# Side-chain requirements of a minibinder for a Pontibacter STAS/SEC14 domain

The binder covers a largely hydrophobic surface of a STAS/SEC14 domain-containing protein from Pontibacter, formed by several helices, the strands beside them and neighboring loops.

Target sequence: MENPFDFIEFRLDADKKLLYGKWLRDVNNAEYQSGLKYTYELIKDNAITRWLQNSTHLSPRALEDQKWVAEDFGLMLTQSPIKYIATVVPANSLHYPVLLSLREKAYRIFGKTKFMEIFETEEEALAWLIPNMQFYRLPAKILVPNTNHTL

Starting sequence of the 64-residue, three-helix binder: SKLTPEQEAQAFKFIDEQFDKAEKLVEELRRRGGGSDEARRRLASYLFAFVLIFSFSYIFAAAS

Predicted complex (target, then binder):
Amino acid sequence: MENPFDFIEFRLDADKKLLYGKWLRDVNNAEYQSGLKYTYELIKDNAITRWLQNSTHLSPRALEDQKWVAEDFGLMLTQSPIKYIATVVPANSLHYPVLLSLREKAYRIFGKTKFMEIFETEEEALAWLIPNMQFYRLPAKILVPNTNHTL
Amino acid sequence: SKLTPEQEAQAFKFIDEQFDKAEKLVEELRRRGGGSDEARRRLASYLFAFVLIFSFSYIFAAAS
């Protein structure tokens, strides 16, 4: 299994049905959509139920990406066994009133399910995804092909 | 690159519109006693889209 991208890191725990995805830098529209399409393929092919997305290096998504997520990627995910999504966001993101307002709106519409939550650290996200697993350690990353040259 | 204030306003308006669509779909399903398979599939896609938009809206709002 090889990771075709240099802008997103993946780690897969088959026993826990857990996928770890970390965006390594900000990305353009094509990179964002291709990265998420590949994430979906990993989720589908490995029956992933727990998804940790580390978005700490992403800038806010432009309208084109938001529309694509709402109209295309969301539909793809409904065909997957995903049950829990934990997103790691930049520190202090949860202090902004706009974020609290959006969270409250989502809870009103969809109820307070525990299928999605936002965290400021990977440690907190993992504790939420895999309760009762003290000192859980992510497995090794899926290797990016490297031909013989690093710059 | 960072969004301009106009781009941020457009993105926020789009998110708000998706919430309004989801709310109308939930009301429709309630009125029809659970709705059709198509309505259930649409609701599921809105739920997953809201998870992703909600996550990136937090990043968006925090950056502003």

Every structure is computed, and every binding outcome is a prediction drawn from the modeled interface rather than a measurement. Each step mutates the running best binder, and its mutations are carried forward only where stated.

## The second helix and its flanking contacts

Step 1 combines I15F, F48N and A62E. Binder I15 rests on target Q66, binder F48 lies against target G74, L77, T78, I82 and I85, and binder A62 grazes target Y96. The variant is predicted to be destabilizing for binding. It cannot be placed reliably on the target, so there are no new contacts to inspect, but removing a ring from a mostly nonpolar patch is a plausible cause.

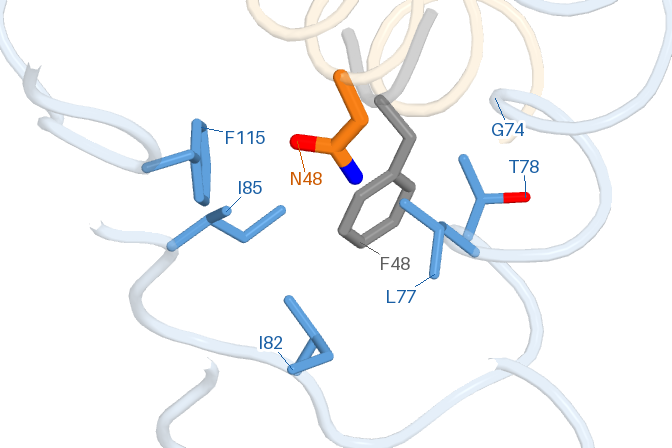
F48N beside target G74, L77, T78, I82, I85 and F115, with the old side chain gray, the new one orange and target residues blue. Only one of the repeated predictions is pictured each time, with dashes for its possible hydrogen bonds; the text follows the consensus of the predictions, so the two can differ.

Step 2 pairs V51A with Y58R. Binder V51, in helix 2, contacts target I85 and M116, while binder Y58, in helix 3, contacts target L99. Predicted binding is better than that of the running best, and both mutations are kept. A51 retains its partners and adds a backbone hydrogen bond to target T87. R58 lies on target P60, binder F60 takes up target V98 and L99, and binder S57 hydrogen-bonds to target S93. Helix 3 seems to reseat, and either mutation could be responsible.

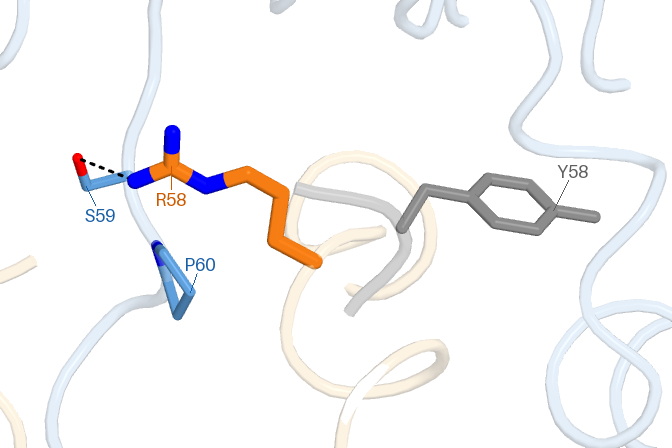
Y58R near target S59 and P60, with the old binder laid onto the new pose.

Step 3 introduces L3K, F19Y and F48L. Binder L3, in the N-terminal loop, touches target P60 and A62; F19, in helix 1, covers target L102, K105 and A106; and binder F48 occupies the patch around target L77. In the model, this form performs far worse than the running best. No dependable pose emerges, and with all these hydrophobic sites altered together, the cause is unresolved.

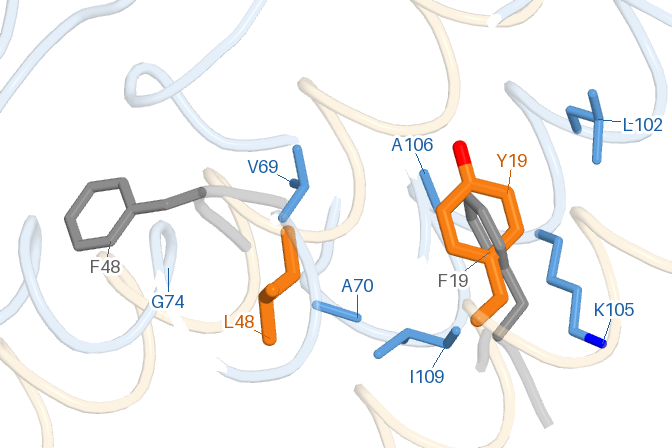
F19Y and F48L with target V69, A70, G74, L102, K105, A106 and I109.

Step 4 makes L43M and F48I in helix 2, where the leucine meets target F110 and the phenylalanine meets target L77, T78, I82 and I85. The computed outcome is about flat for binding, and the running best stands. M43 keeps target F110, while I48 covers much the same patch, losing target I82 but reaching G74 and F115. Position 48 apparently does not strictly need a ring.

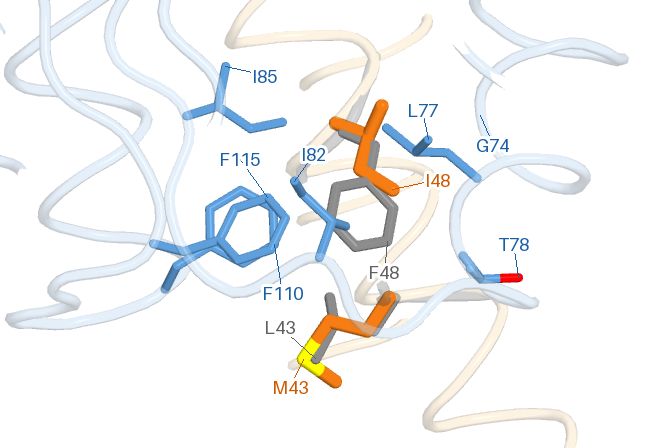
F48I and L43M with target G74, L77, T78, I82, I85, F110 and F115.

Step 5 tests F14L and F60E. Binder F14 spans L63, Q66, K67 and A70 along a target helix, and binder F60 covers target V98, L99 and L102. The pair is predicted to be strongly affinity-reducing. The pose becomes uncertain, but a carboxylate would be costly to bury among aliphatic side chains, and leucine may span less of the helix than phenylalanine.

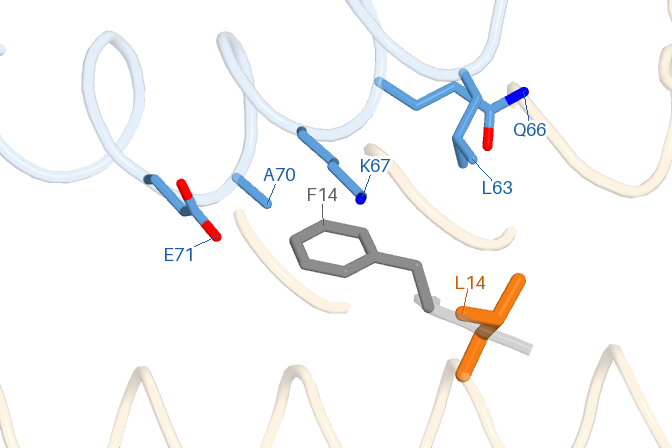
F14L with target L63, Q66, K67, A70 and E71.

Step 6 combines F48W, at the patch around target L77, with S57A, which removes a hydroxyl that bonds to target S93. With both in place, the binder is predicted to outbind the running best, and it takes over that role. W48 preserves the phenylalanine's contacts and extends to target K83 and F115, whereas A57 only brushes target P90, S93 and Y96. Fuller coverage by the indole is the likelier explanation, though it is not tested alone.

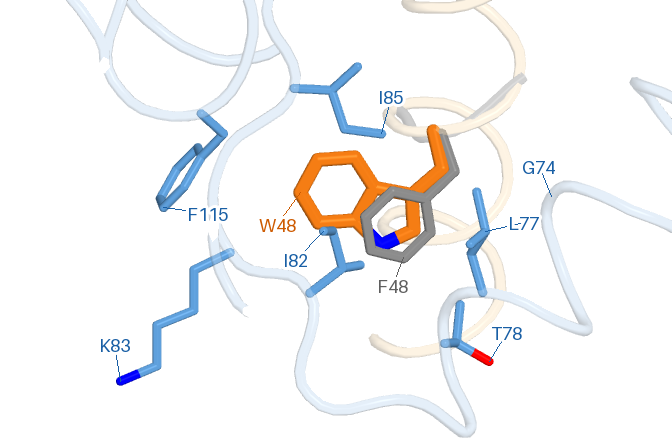
F48W with target G74, L77, T78, I82, K83, I85 and F115.

Step 7 pairs W48N with I53L. The tryptophan fills the patch just described, and binder I53 has no consistent partner. The predicted verdict is destabilizing for binding. N48 hydrogen-bonds to the backbone of target G74 and keeps target L77 but gives up the rest of the patch, while L53 reaches target Q66 and V69. The polar bond probably cannot repay the lost nonpolar burial.

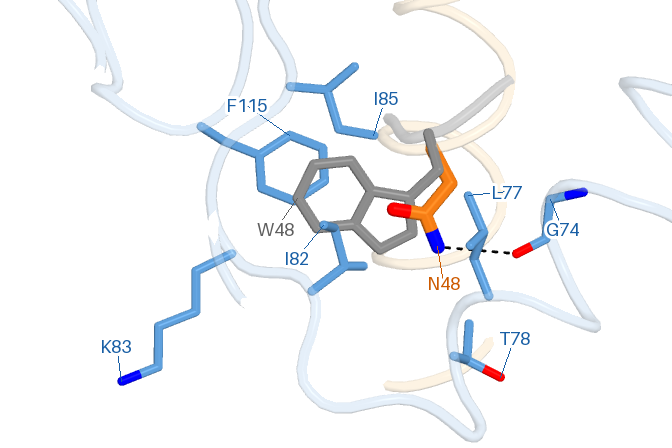
W48N with target G74, L77, T78, I82, K83, I85 and F115.

## The first helix and the far end of the second

Step 8 makes F19L and I59A. Binder F19 lies across target L102, K105 and A106, and binder I59 rests on target P60. Modeled binding is worse than that of the running best. L19 trades target L102 for I109, and A59 leaves the proline, only skimming target S93. Either smaller side chain may cost useful packing.

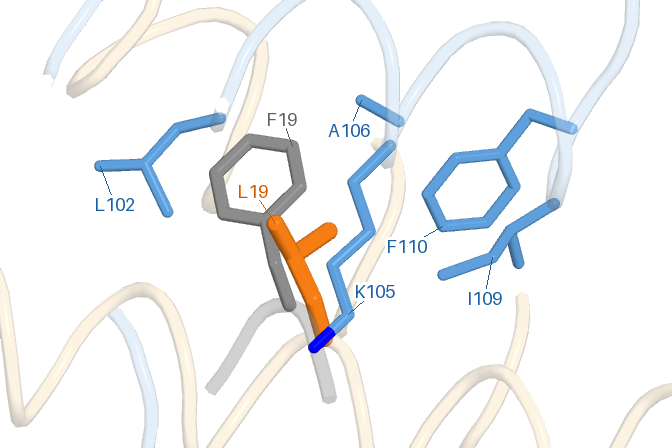
F19L with target L102, K105, A106, I109 and F110.

Step 9 changes the same phenylalanine with F19A and adds A63M, at a helix 3 position in light contact with target V98. Against the target, this form is predicted to perform worse than the running best. A19 scarcely reaches target K105 and I109, and M63 only grazes target P60. The methionine seems to offer little in exchange for the lost ring.

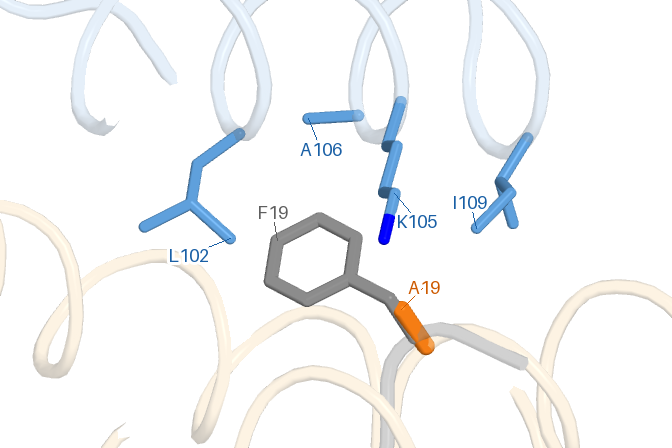
F19A with target L102, K105, A106 and I109.

Step 10 introduces R42F and L52H in helix 2. Binder R42 lightly touches target A70, while binder L52 sits among target L36, W51, V69 and F73. The computed outcome is strongly negative for binding. No reliable pose results, but a polar imidazole in this hydrophobic pocket is a likely liability.

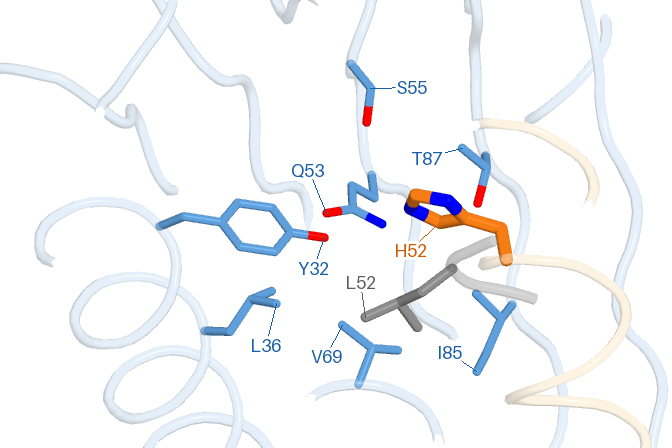
L52H with target Y32, L36, Q53, S55, V69, I85 and T87.

Step 11 combines L52I, in that pocket, with F56N, which replaces a loop residue lying against target Y32, R61 and Q66. The pair is predicted to be affinity-enhancing and is carried forward. I52 holds target W51, V69 and F73, and N56 hydrogen-bonds to the backbone of target R61. The pocket stays nonpolar, and a small amide may suit the target loop's backbone better than a ring does.

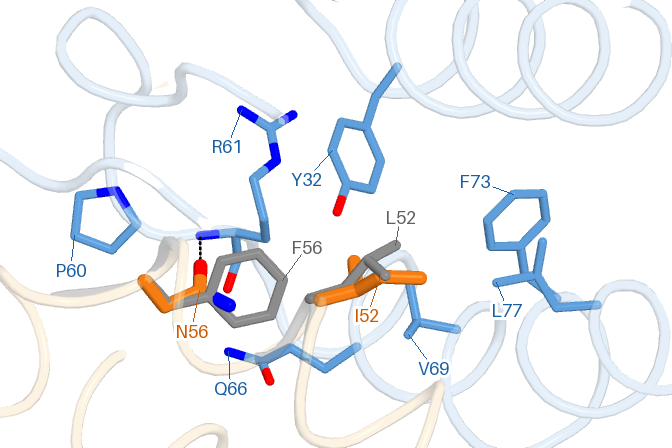
L52I and F56N with target Y32, P60, R61, Q66, V69, F73 and L77.

Step 12 makes A11S and I15F in helix 1. Binder A11 skims target R61, L63 and Q66, and binder I15 leans on the same glutamine. With these in place, the binder is expected to underperform the running best by a wide margin. S11 hydrogen-bonds to target Q66 and F15 adds target L102, but binder L3 loses target A62 and binder R58 loses its hydrogen bond to target S59. Added bulk may shift the binder off its existing contacts.

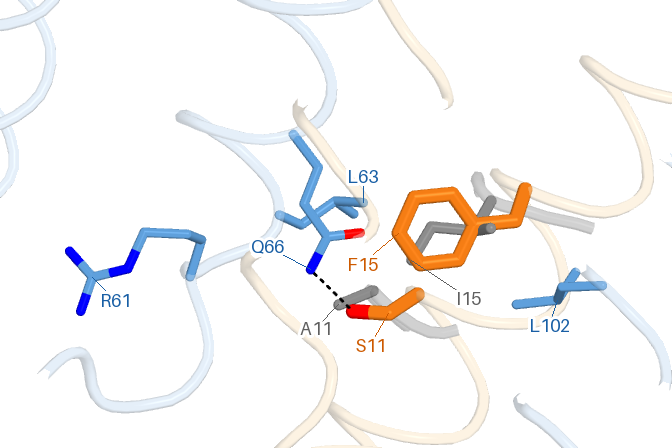
I15F and A11S with target R61, L63, Q66 and L102.

Step 13 pairs A11S with W48N, altering the light contact near target Q66 and the broad one around target L77. The predicted verdict is strongly destabilizing for binding. S11 makes only glancing contacts, and N48 again bonds to the backbone of target G74 while abandoning target T78, I82, K83, I85 and F115. The vacated patch is the likeliest cost, though the serine may contribute.

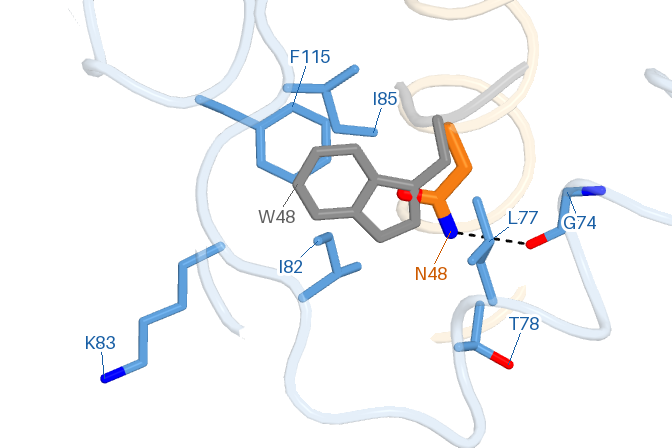
W48N with target G74, L77, T78, I82, K83, I85 and F115.

Step 14 tests F19L with R41K. Binder F19 covers target L102, K105 and A106, and binder R41, in helix 2, lies along target L75 and T78. Predicted binding is far worse than that of the running best. L19 again exchanges target L102 for I109, and K41 retains only target T78. Together with steps 8 and 9, this suggests a preference for phenylalanine at position 19.

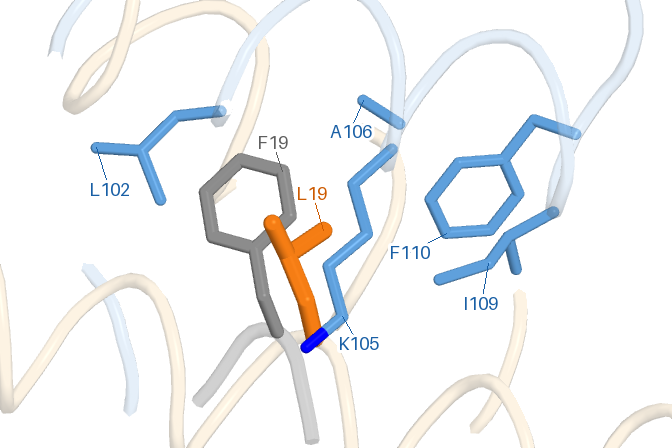
F19L with target L102, K105, A106, I109 and F110.

## The N-terminal loop and the center of the interface

Step 15 introduces L3A and A61R. Binder L3 contacts target P60 and A62, and binder A61, in helix 3, contacts target Y96. In the model, this form performs far worse than the running best. A3 has no lasting contact, the new arginine stays on target Y96, and binder R58 loses its bond to target S59. Alanine is probably too short to cover the target loop.

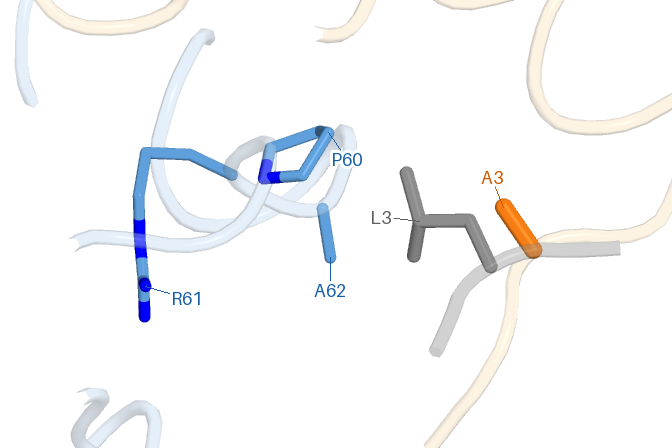
L3A with target P60, R61 and A62.

Step 16 combines S1M, L47R and F54L. Binder S1 grazes target D26; binder L47 meets target F110, F115 and M116; and binder F54 sits among target L99, L102, R103, M116 and I118. The computed outcome is positive for binding, and all three are kept. M1 makes backbone hydrogen bonds to target D26 and S59 and rests on target N28. R47 keeps both target phenylalanines, L54 gives up only target I118, and binder E23 gains a salt bridge to target K105. A better-anchored terminus may help, but the contributions cannot be separated.

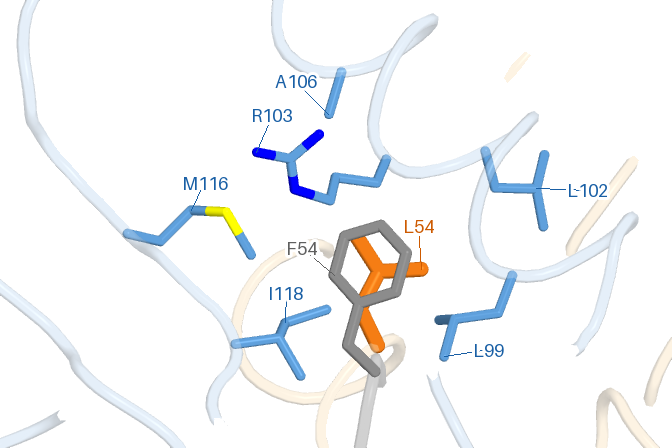
F54L with target L99, L102, R103, A106, M116 and I118.

Step 17 makes A22M and I53L, where the alanine touches target I109 and the isoleucine now touches target V69. The pair is predicted to be strongly affinity-reducing. M22 moves to target F110 and L53 adds target Q66, while binder M1 loses its bond to target S59 and binder E23 its bridge to target K105. Either new shape may nudge helix 1 out of position.

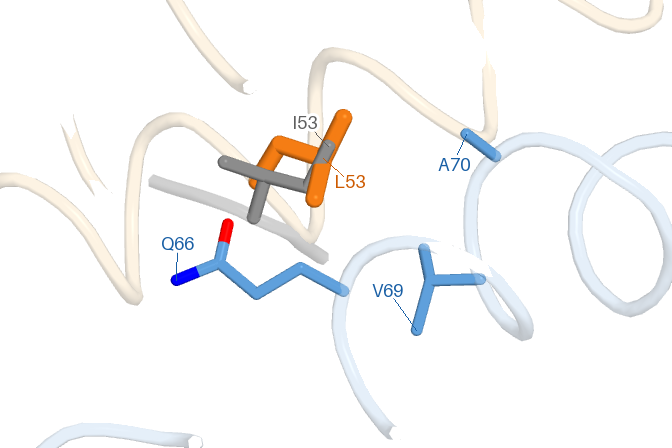
I53L with target Q66, V69 and A70.

Step 18 pairs W48N with S55E. Binder W48 fills the patch around target L77, and binder S55 hydrogen-bonds to target Q53 and, through backbone, to target S55. With both in place, the binder is predicted to fall far short of the running best. N48 again retreats to target G74 and L77, and E55 bonds to target S55 but loses target Q53. Lost packing and a partly buried charge may both count against it.

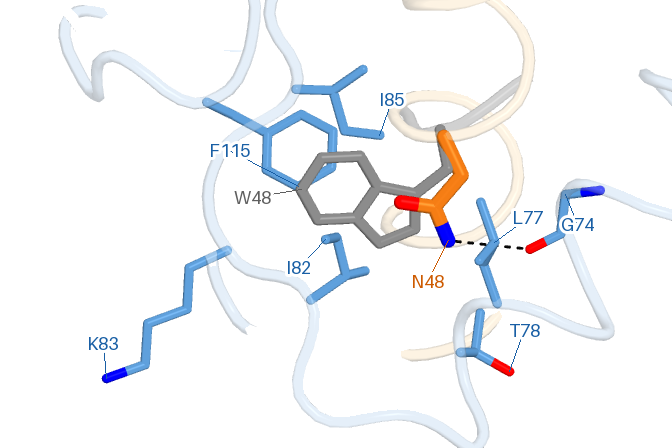
W48N with target G74, L77, T78, I82, K83, I85 and F115.

Step 19 combines Q7E, at a helix 1 position with no stable target contact, and I53L, beside target V69. The predicted verdict is strongly destabilizing for binding. E7 remains unengaged, L53 again adds target Q66, and the contacts of binder E23 with target K105 and binder I52 with target L77 disappear. Leucine at position 53 is the suspect shared with steps 7 and 17, although the added charge could also matter.

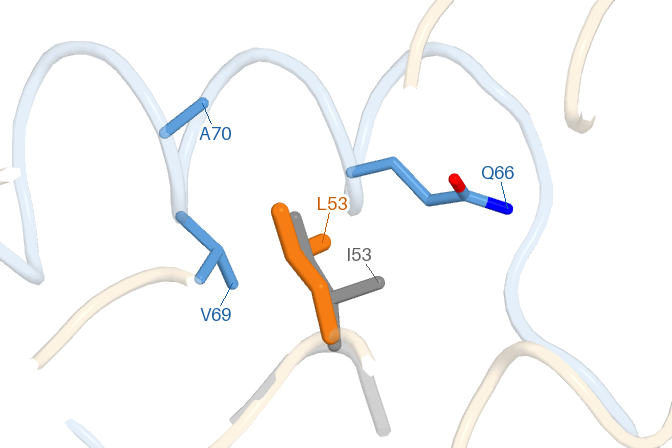
I53L with target Q66, V69 and A70.

## The interface as a whole

The overall best is the design from step 16, which is predicted to bind far better than the start and has a confidently modeled interface. It carries S1M, L47R, F48W, V51A, L52I, F54L, F56N, S57A and Y58R.

Final sequence: MKLTPEQEAQAFKFIDEQFDKAEKLVEELRRRGGGSDEARRRLASYRWAFAIILSNARIFAAAS

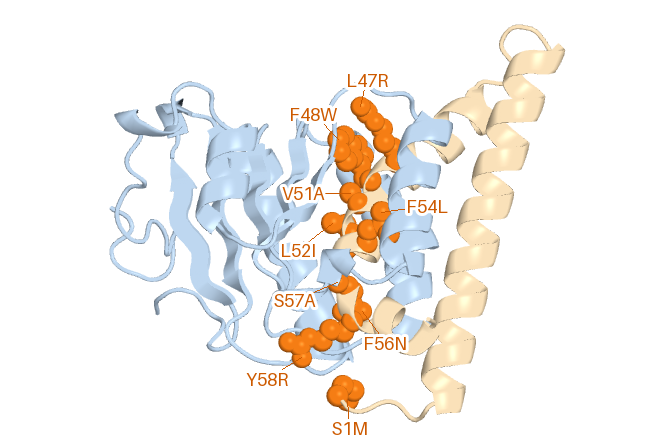
The final complex, with the target pale blue, the binder pale orange and side chains that differ from the start as orange spheres.

Because no mutation is tested alone, the preferences at individual positions are inferences. The predictions favor a hydrophobic core on binder helix 2: a large nonpolar residue at 48, preferably tryptophan, for the patch around target L77, an aliphatic residue at 52 against target W51 and F73, and isoleucine at 53. Alanine at 51 and leucine at 54 supply enough bulk. Around this core, they favor phenylalanines at binder positions 14, 19 and 60 against the target helices, with binder L3 and I59 covering target P60. Polar groups fit where they have partners, as binder S55 does with target Q53, binder N56 and R58 with target loop backbone, and binder E23 with target K105 and R108.

The predictions disfavor designs that put polar or charged side chains at binder positions 48, 52 or 60, shorten positions 3 or 19, or place serine at 11, phenylalanine at 15 or leucine at 53. On this surface, they favor adding hydrogen bonds only while the main hydrophobic patches stay covered.